# Side-chain replacements in a minibinder against the SPOCD1 TFIIS central domain

An exposed phenylalanine, with arginines on either side, marks the binding site on the TFIIS central domain of human SPOC domain-containing protein 1 (SPOCD1). Nothing here is measured in the lab: structures and effects alike are computed predictions.

Target sequence: VRGTVVRSMQEVLWTRLRELPDPVLSEEVVEGIAAGIEAALWDLTQGTNGRYKTKYRSLLFNLRDPRNLDLFLKVVHGDVTPYDLVRMSSMQLAPQELARWRDQEEKRGLNIIEQQQKEPC

Starting binder sequence: SIETAFLALVRAVIDLFSPDNKEEAYNRIYDLFEEFIKENGIEDEELIKRLKKIVEEKIDIMKEIVRLEEDDDN

Computed backbone of the complex, before any changes:
């Protein structure tokens, strides 16, 4: 499981890096980043349990999401370390626009299905 | 924007998906797409196409993640 996670993370990062017009990192450096992320994740969850897998999928999605280039760039440039990355919440990983919108909806206490209840209390 | 609101709904499903519930998650996203269009009275064909492209984009990424997990191990 851990080896598969490292390989998957490396593939996602490398594929996206190569889509950029001027990739500056080698495949070996990307592999190191992927291994570092997996190691930090395993250390955080203390095993390959449900929390590990849920977080790993979340990280893969956000690093692959074409609408979230900023997170990807921060990770490959080292502005977000593997340690920091694995501790980020779903809102912190999401594109800025979406995180702001989601925070606004939580503040109102709205259920998207039950819009008739507008008052928070 | 309306696309942002739809993305928020879809992302909630994506946050909980796994290879074990992947088909349910795909179906839920398509259901959300249809429900969102109906509940918001969306009749603009171009907007519907844009929302559908969002669905396809997210499902393609989800399928890629599932494929990567299923290669060699579960």
């Amino acid at each position: 499981v851990r080896g598969t996670v490292v390989r998957s993370m490396q593939e996602v990062l490398w594929t996206r890096l190569r889509e950029l017009p001027d990739p500056v990192l080698s495949e070996e450096v990307v592999e190191g980043i992927a291994a570092g992320i997996e190691a930090a994740l395993w250390d955080l969850t203390q095993g390959t349990n449900g929390r590990y897998k849920t977080k790993y999928r979340s990280l893969l999605f956000n690093l692959r999401d074409p609408r979230n280039l900023d997170l990807f760039l921060k990770v490959v440039h080292g502005d977000v370390t593997p340690y920091d990355l694995v501790r980020m919440s779903s809102m912190q990983l999401a594109p800025q626009e979406l995180a702001r919108w989601r925070d606004q909806e939580e503040k109102r206490g709205l259920n998207i299905i039950e819009q008739q209840q507008k008052e928070p209390c | 924007s309306i696309e942002t609101a739809f993305l928020a709904l879809v992302r909630a499903v994506i946050d909980l998906f796994s290879p074990d519930n992947k088909e349910e998650a795909y179906n839920r996203i398509y259901d959300l797409f249809e429900e969102f269009i109906k509940e918001n009275g969306i009749e603009d064909e171009e907007l519907i196409k844009r929302l559908k492209k969002i669905v396809e984009e997210k499902i393609d990424i989800m399928k890629e993640i599932v494929r990567l997990e299923e290669d060699d191990d579960n």

The 74-residue binder meets that phenylalanine, target F61, with helices 1 and 3. Helix 1 also lies against target L98 and W101, while helix 3 forms salt bridges with target R57, R64, D65 and R67. Each candidate is made from, and compared with, the parent, meaning the best design so far. Residues belong to the binder unless marked as the target's.

## 1. D15T and D31S

With D15T and D31S, computed binding is essentially unchanged. D15 in helix 1 hydrogen-bonds to target S90 and pairs with target R102, whereas T15 only grazes target R57 in a different pose. Position 31, in helix 2, makes no steady contact either way. The new pose may offset the lost bonds, and the starting design remains the parent.

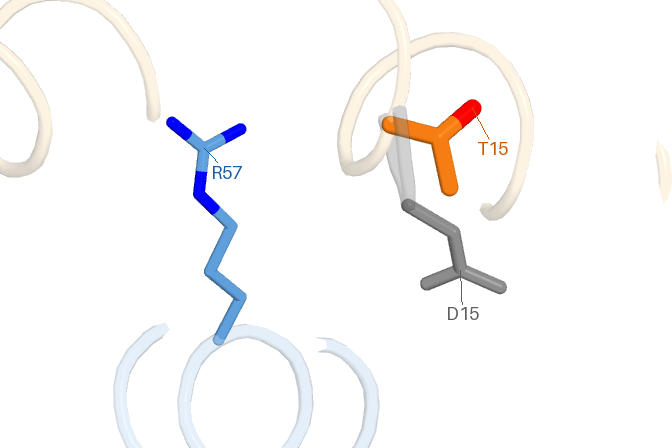
D15T near target R57, with the old binder laid onto the new pose, the old side chain gray, the new one orange and the target residue blue. In every panel, a dashed line is a polar contact in that particular model; a bond that most other predictions lack is treated as absent in the text.

## 2. D15T, S18T and K58S

The candidate carrying D15T, S18T and K58S is predicted to bind more weakly. The pose shifts, with T15 touching target C121 and loop residue T18 resting on target R57. Salt bridges from D15 to target R102 and from K58 to target D65 both disappear. Their combined loss is a plausible cause, although no replacement is isolated.

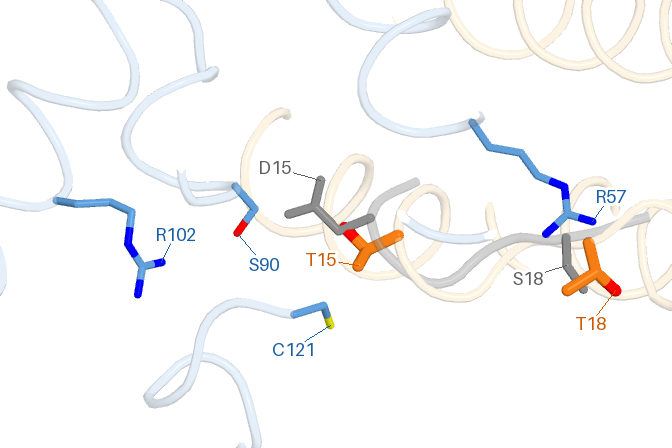
D15T and S18T with target R57, S90, R102 and C121.

## 3. E57D and D71H

Predicted affinity is slightly lower with E57D and D71H, both in helix 3. E57 touches target P66 and pairs with target R67; aspartate, one carbon shorter, keeps neither contact. Position 71 has no steady partner before or after, so lost reach at 57 may explain the dip.

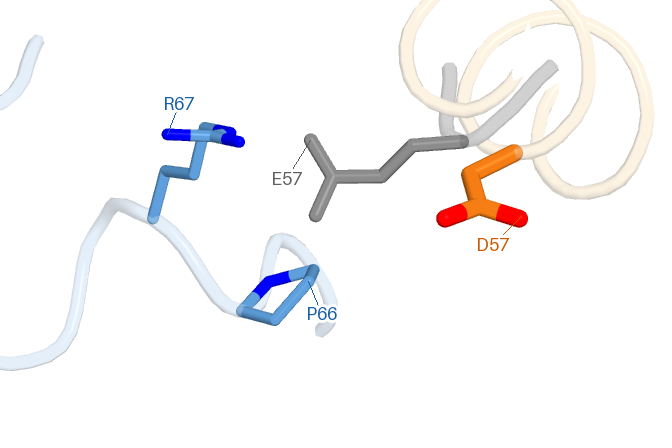
E57D with target P66 and R67.

## 4. I2K, L7Y, I14A and S18T

Combining I2K, L7Y, I14A and S18T leaves computed binding about level. In helix 1, L7 touches only target R67, while Y7 also hydrogen-bonds to target D65 and reaches target P95 and L98. The smaller A14 still meets target F61, T18 takes over from F17 against target R57, and position 2 stays clear. Gains and losses may cancel, and none of the replacements is kept.

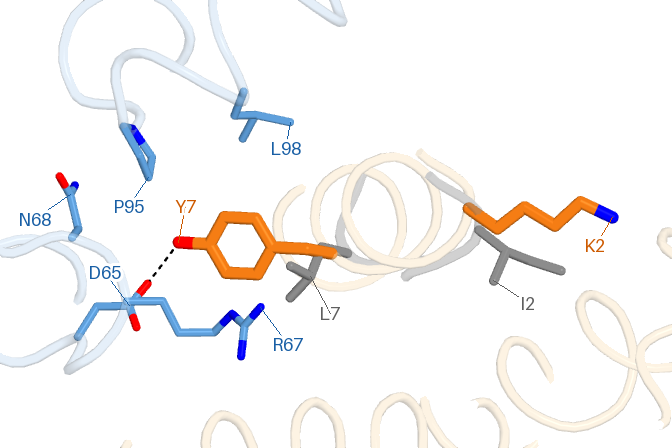
L7Y and I2K with target D65, R67, P95 and L98.

## 5. A8Y, S18W and E57L

After A8Y, S18W and E57L, computed binding goes down sharply. The binder cannot be placed reliably, so its new contacts are unknown. In the parent, A8 sits against target W101, where tyrosine may not fit, and E57 makes a salt bridge that leucine cannot. The bulky tryptophan in the loop could also contribute.

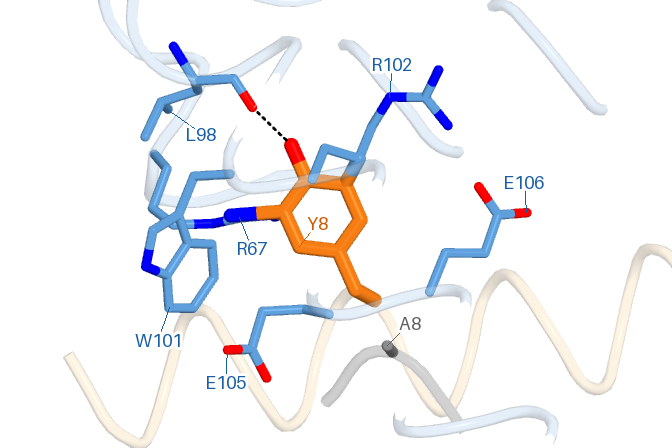
A8Y with target L98, W101, R102 and E105.

## 6. T4V, R11Y, F33L and E69D

T4V, R11Y, F33L and E69D together make no clear difference to predicted affinity. V4 keeps the threonine's contacts with target L98 and W101. Y11 trades the arginine's hydrogen bond to target N62 for one to target D65 and lies against target F61, P95 and L98. D69 retains the salt bridge to target R57, and position 33 is off the interface. Similar interactions seem to replace the old ones, and the parent stands.

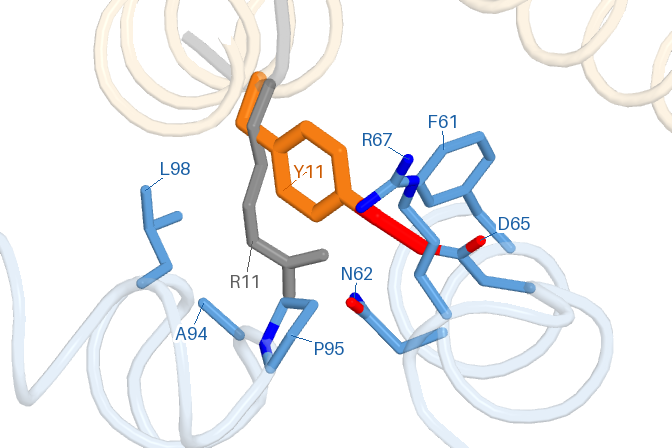
R11Y with target F61, N62, D65, P95 and L98.

## 7. F17E, E57G, K58N and N74L

With F17E, E57G, K58N and N74L, the binder is predicted to bind more weakly. In a shifted pose, the terminal L74 finds new contacts with target V1, V5, Y56 and K53. However, position 17 releases target R57, and positions 57 and 58 lose their salt bridges to target R67 and D65. These losses probably outweigh the added packing.

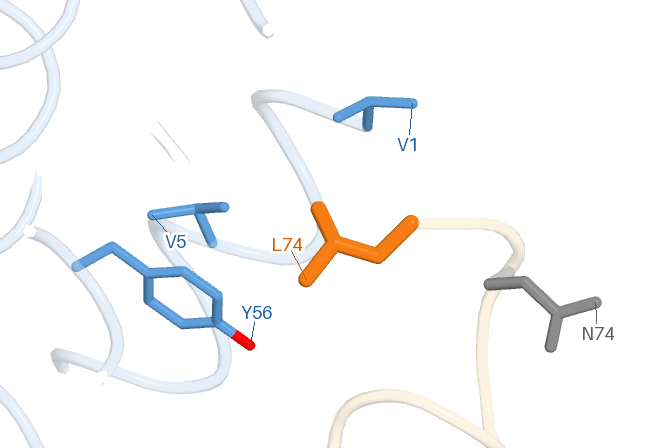
N74L with target V1, V5 and Y56.

## 8. A8T, R11L, A12D and F17W

Computed binding holds roughly steady under A8T, R11L, A12D and F17W. As the pose shifts, D12 gains a salt bridge to target R102 but approaches the like-charged target E105. L11 contacts target F61 and L98 without the arginine's hydrogen bond, T8 fits against target L98, W101 and R102, and W17 stays on target R57. The exchanges appear to balance, and the parent is retained.

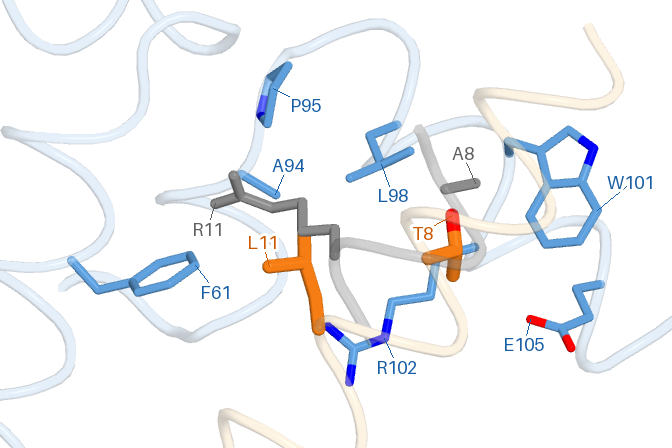
R11L and A8T with target F61, L98, W101 and R102.

## 9. A12W, I65W and N74V

A12W, I65W and N74V give a much lower predicted affinity. No dependable pose emerges. In the parent, I65 of helix 3 nestles among target R57, L60 and F61, while A12 and N74 lack steady contacts. Crowding by tryptophan at 65 is a reasonable guess, but the other replacements cannot be excluded.

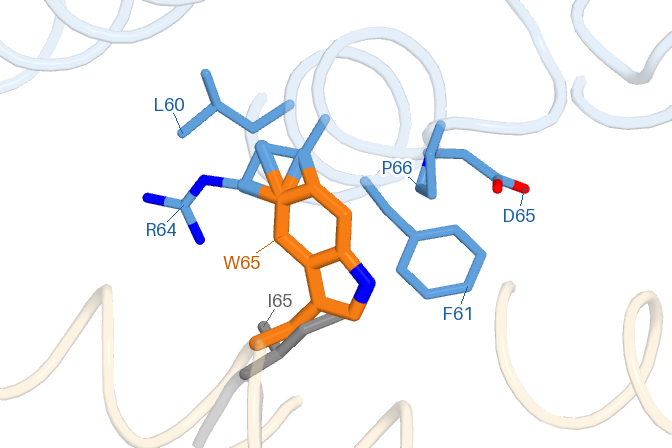
I65W with target L60, F61 and R64, the old binder laid onto the new pose.

## 10. T4V, K58S and D72L

With T4V, K58S and D72L, computed binding goes up. D72, near the end of helix 3, has no steady partner, but L72 covers target V1, T4, V5 and Y56, a largely nonpolar patch suited to leucine. V4 adds contact with target E97. S58 gives up the salt bridge to target D65, which R11 now supplies.

T4V and K58S each appeared earlier in candidates that did not improve, making L72 the likeliest contributor, though it is not tested alone. This candidate becomes the parent.

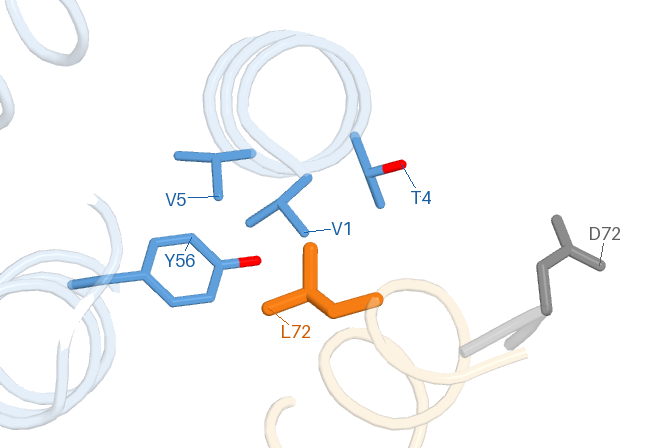
D72L with target V1, T4, V5 and Y56, the old binder laid onto the new pose.

## 11. E3Q, I14W and I65F

The candidate with E3Q, I14W and I65F is predicted to bind far more weakly. Its placement is too uncertain to assign contacts. Both parent isoleucines touch target F61, and E3 pairs with target R67. As in candidate 9, an aromatic residue at 65 accompanies a large loss, suggesting limited room around target F61, although W14 or the missing charge may share responsibility.

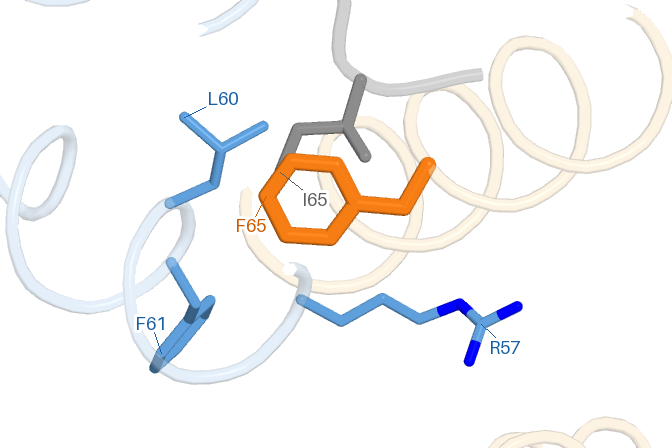
I65F with target R57, L60 and F61.

## 12. L7Y and R11Y

Predicted affinity is slightly higher with L7Y and R11Y. Position 7, previously touching target L98, now also meets target R67 and P95 and hydrogen-bonds to target D65. Y11 loses the arginine's salt bridge to that aspartate, but hydrogen-bonds to target N62 and the backbone of target S90 while lying against target M91, A94 and L98.

Tyrosine's ring and hydroxyl suit this mixed surface. Each replacement appeared separately in a neutral candidate, so the gain may depend on their pairing or on the newer parent. Both are carried forward.

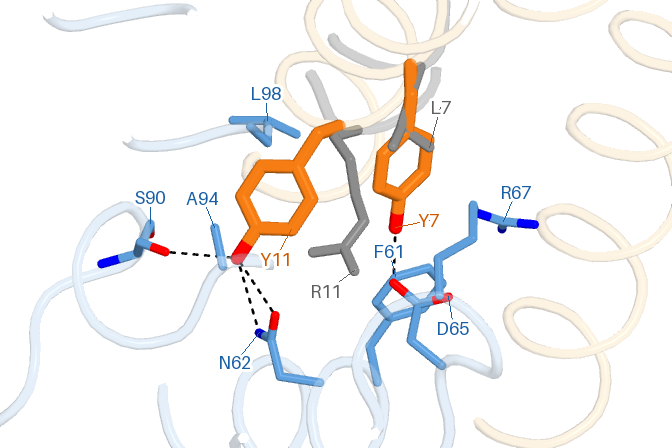
R11Y and L7Y with target N62, D65, R67, S90 and L98.

## 13. A5E and Y11S

A5E and Y11S send computed binding down. E5 still touches target W101, as alanine does. Serine at 11, however, only brushes target L98 and R102, losing the tyrosine's packing and hydrogen bonds, and D15 lets go of target S90. Serine is probably too short for a space that arginine, leucine and tyrosine can each reach into.

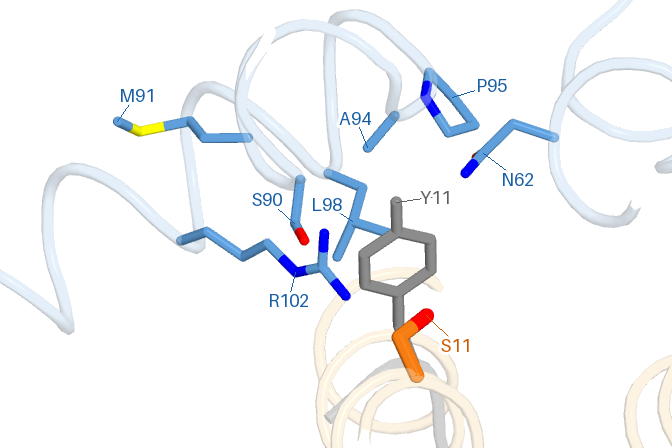
Y11S with target N62, S90, M91, A94 and L98.

## 14. Y7L, S58K and L72D

Restoring the starting residues through Y7L, S58K and L72D lowers predicted affinity. L7 cannot hydrogen-bond to target D65, and Y11 turns toward that residue, giving up its bonds to target N62 and S90. D72 hydrogen-bonds to target T4 but leaves the rest of the nonpolar patch. K58 regains its salt bridge, apparently without compensating. The result supports Y7 and L72 without separating their contributions.

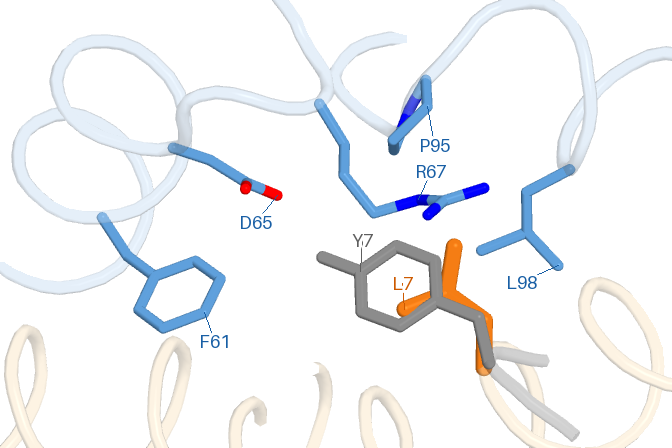
Y7L with target D65, R67, P95 and L98.

## 15. L9P, A12D, D15T and K49A

With L9P, A12D, D15T and K49A, the binder is predicted to bind slightly more tightly. Unlike alanine, D12 forms a salt bridge to target R102, while T15 rests against target S90 in place of the former hydrogen bond. Positions 9 and 49 make no steady contacts, so the interface does not reveal their effect, though proline usually strains a helix. The new charge pair may explain the gain, but it also occurs in the neutral candidate 8. All four replacements enter the parent.

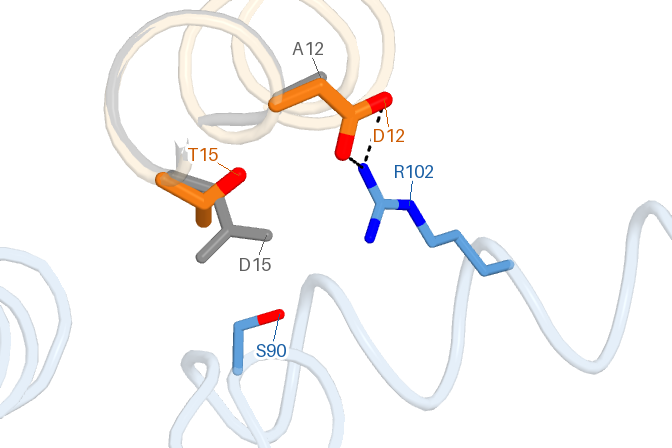
D15T and A12D with target S90 and R102.

## 16. I14A, S18T and D71A

I14A, S18T and D71A leave predicted affinity about the same. A14 maintains contact with target F61, T18 sits more fully on target R57 than serine does, and position 71 still only skims target T4. Elsewhere, added contacts in helix 1 may offset the loss of bonds from E57 and S58 to target R67. The parent is kept.

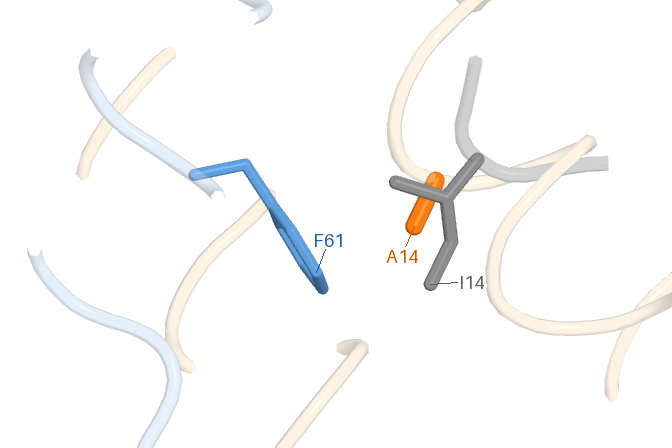
I14A with target F61.

## The final design and what the predictions favor

Candidate 15 is the best overall, carrying T4V, L7Y, L9P, R11Y, A12D, D15T, K49A, K58S and D72L. It is predicted to bind far more tightly than the starting design, with moderate confidence in the modelled interface.

Final binder sequence: SIEVAFYAPVYDVITLFSPDNKEEAYNRIYDLFEEFIKENGIEDEELIARLKKIVEESIDIMKEIVRLEEDLDN

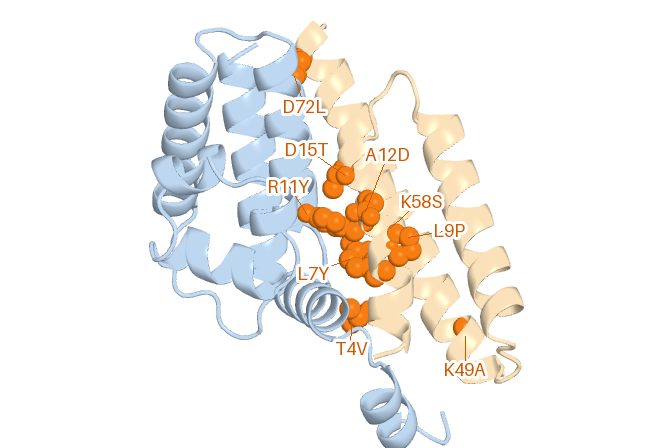
The final complex, with the target pale blue, the binder pale orange and side chains that differ from the start as orange spheres.

Because replacements always come in groups, preferences at single positions are inferences. On helix 1, the predictions favor tyrosines at 7 and 11, which combine packing with hydrogen bonds to target D65, N62 and S90. Compact residues at 4, 5 and 8 lie against target W101, and an acidic residue at 12 complements target R102.

On helix 3, they favor leucine at 72 for the patch around target V5 and Y56. Isoleucines at 61 and 65 cover target F61, helped by isoleucine or alanine at 14. Around this core, acidic residues at 57, 64, 69 and 73 pair with target R67, R64, R57 and K53, respectively, and loop residue F17 also holds target R57.

The predictions disfavor shrinking position 11 to serine and removing several salt bridges at once. The largest computed losses accompany sets that put bulky aromatics at 8, 14 or 65, where the target already presents rings of its own, F61 and W101, and appears to prefer small or aliphatic partners.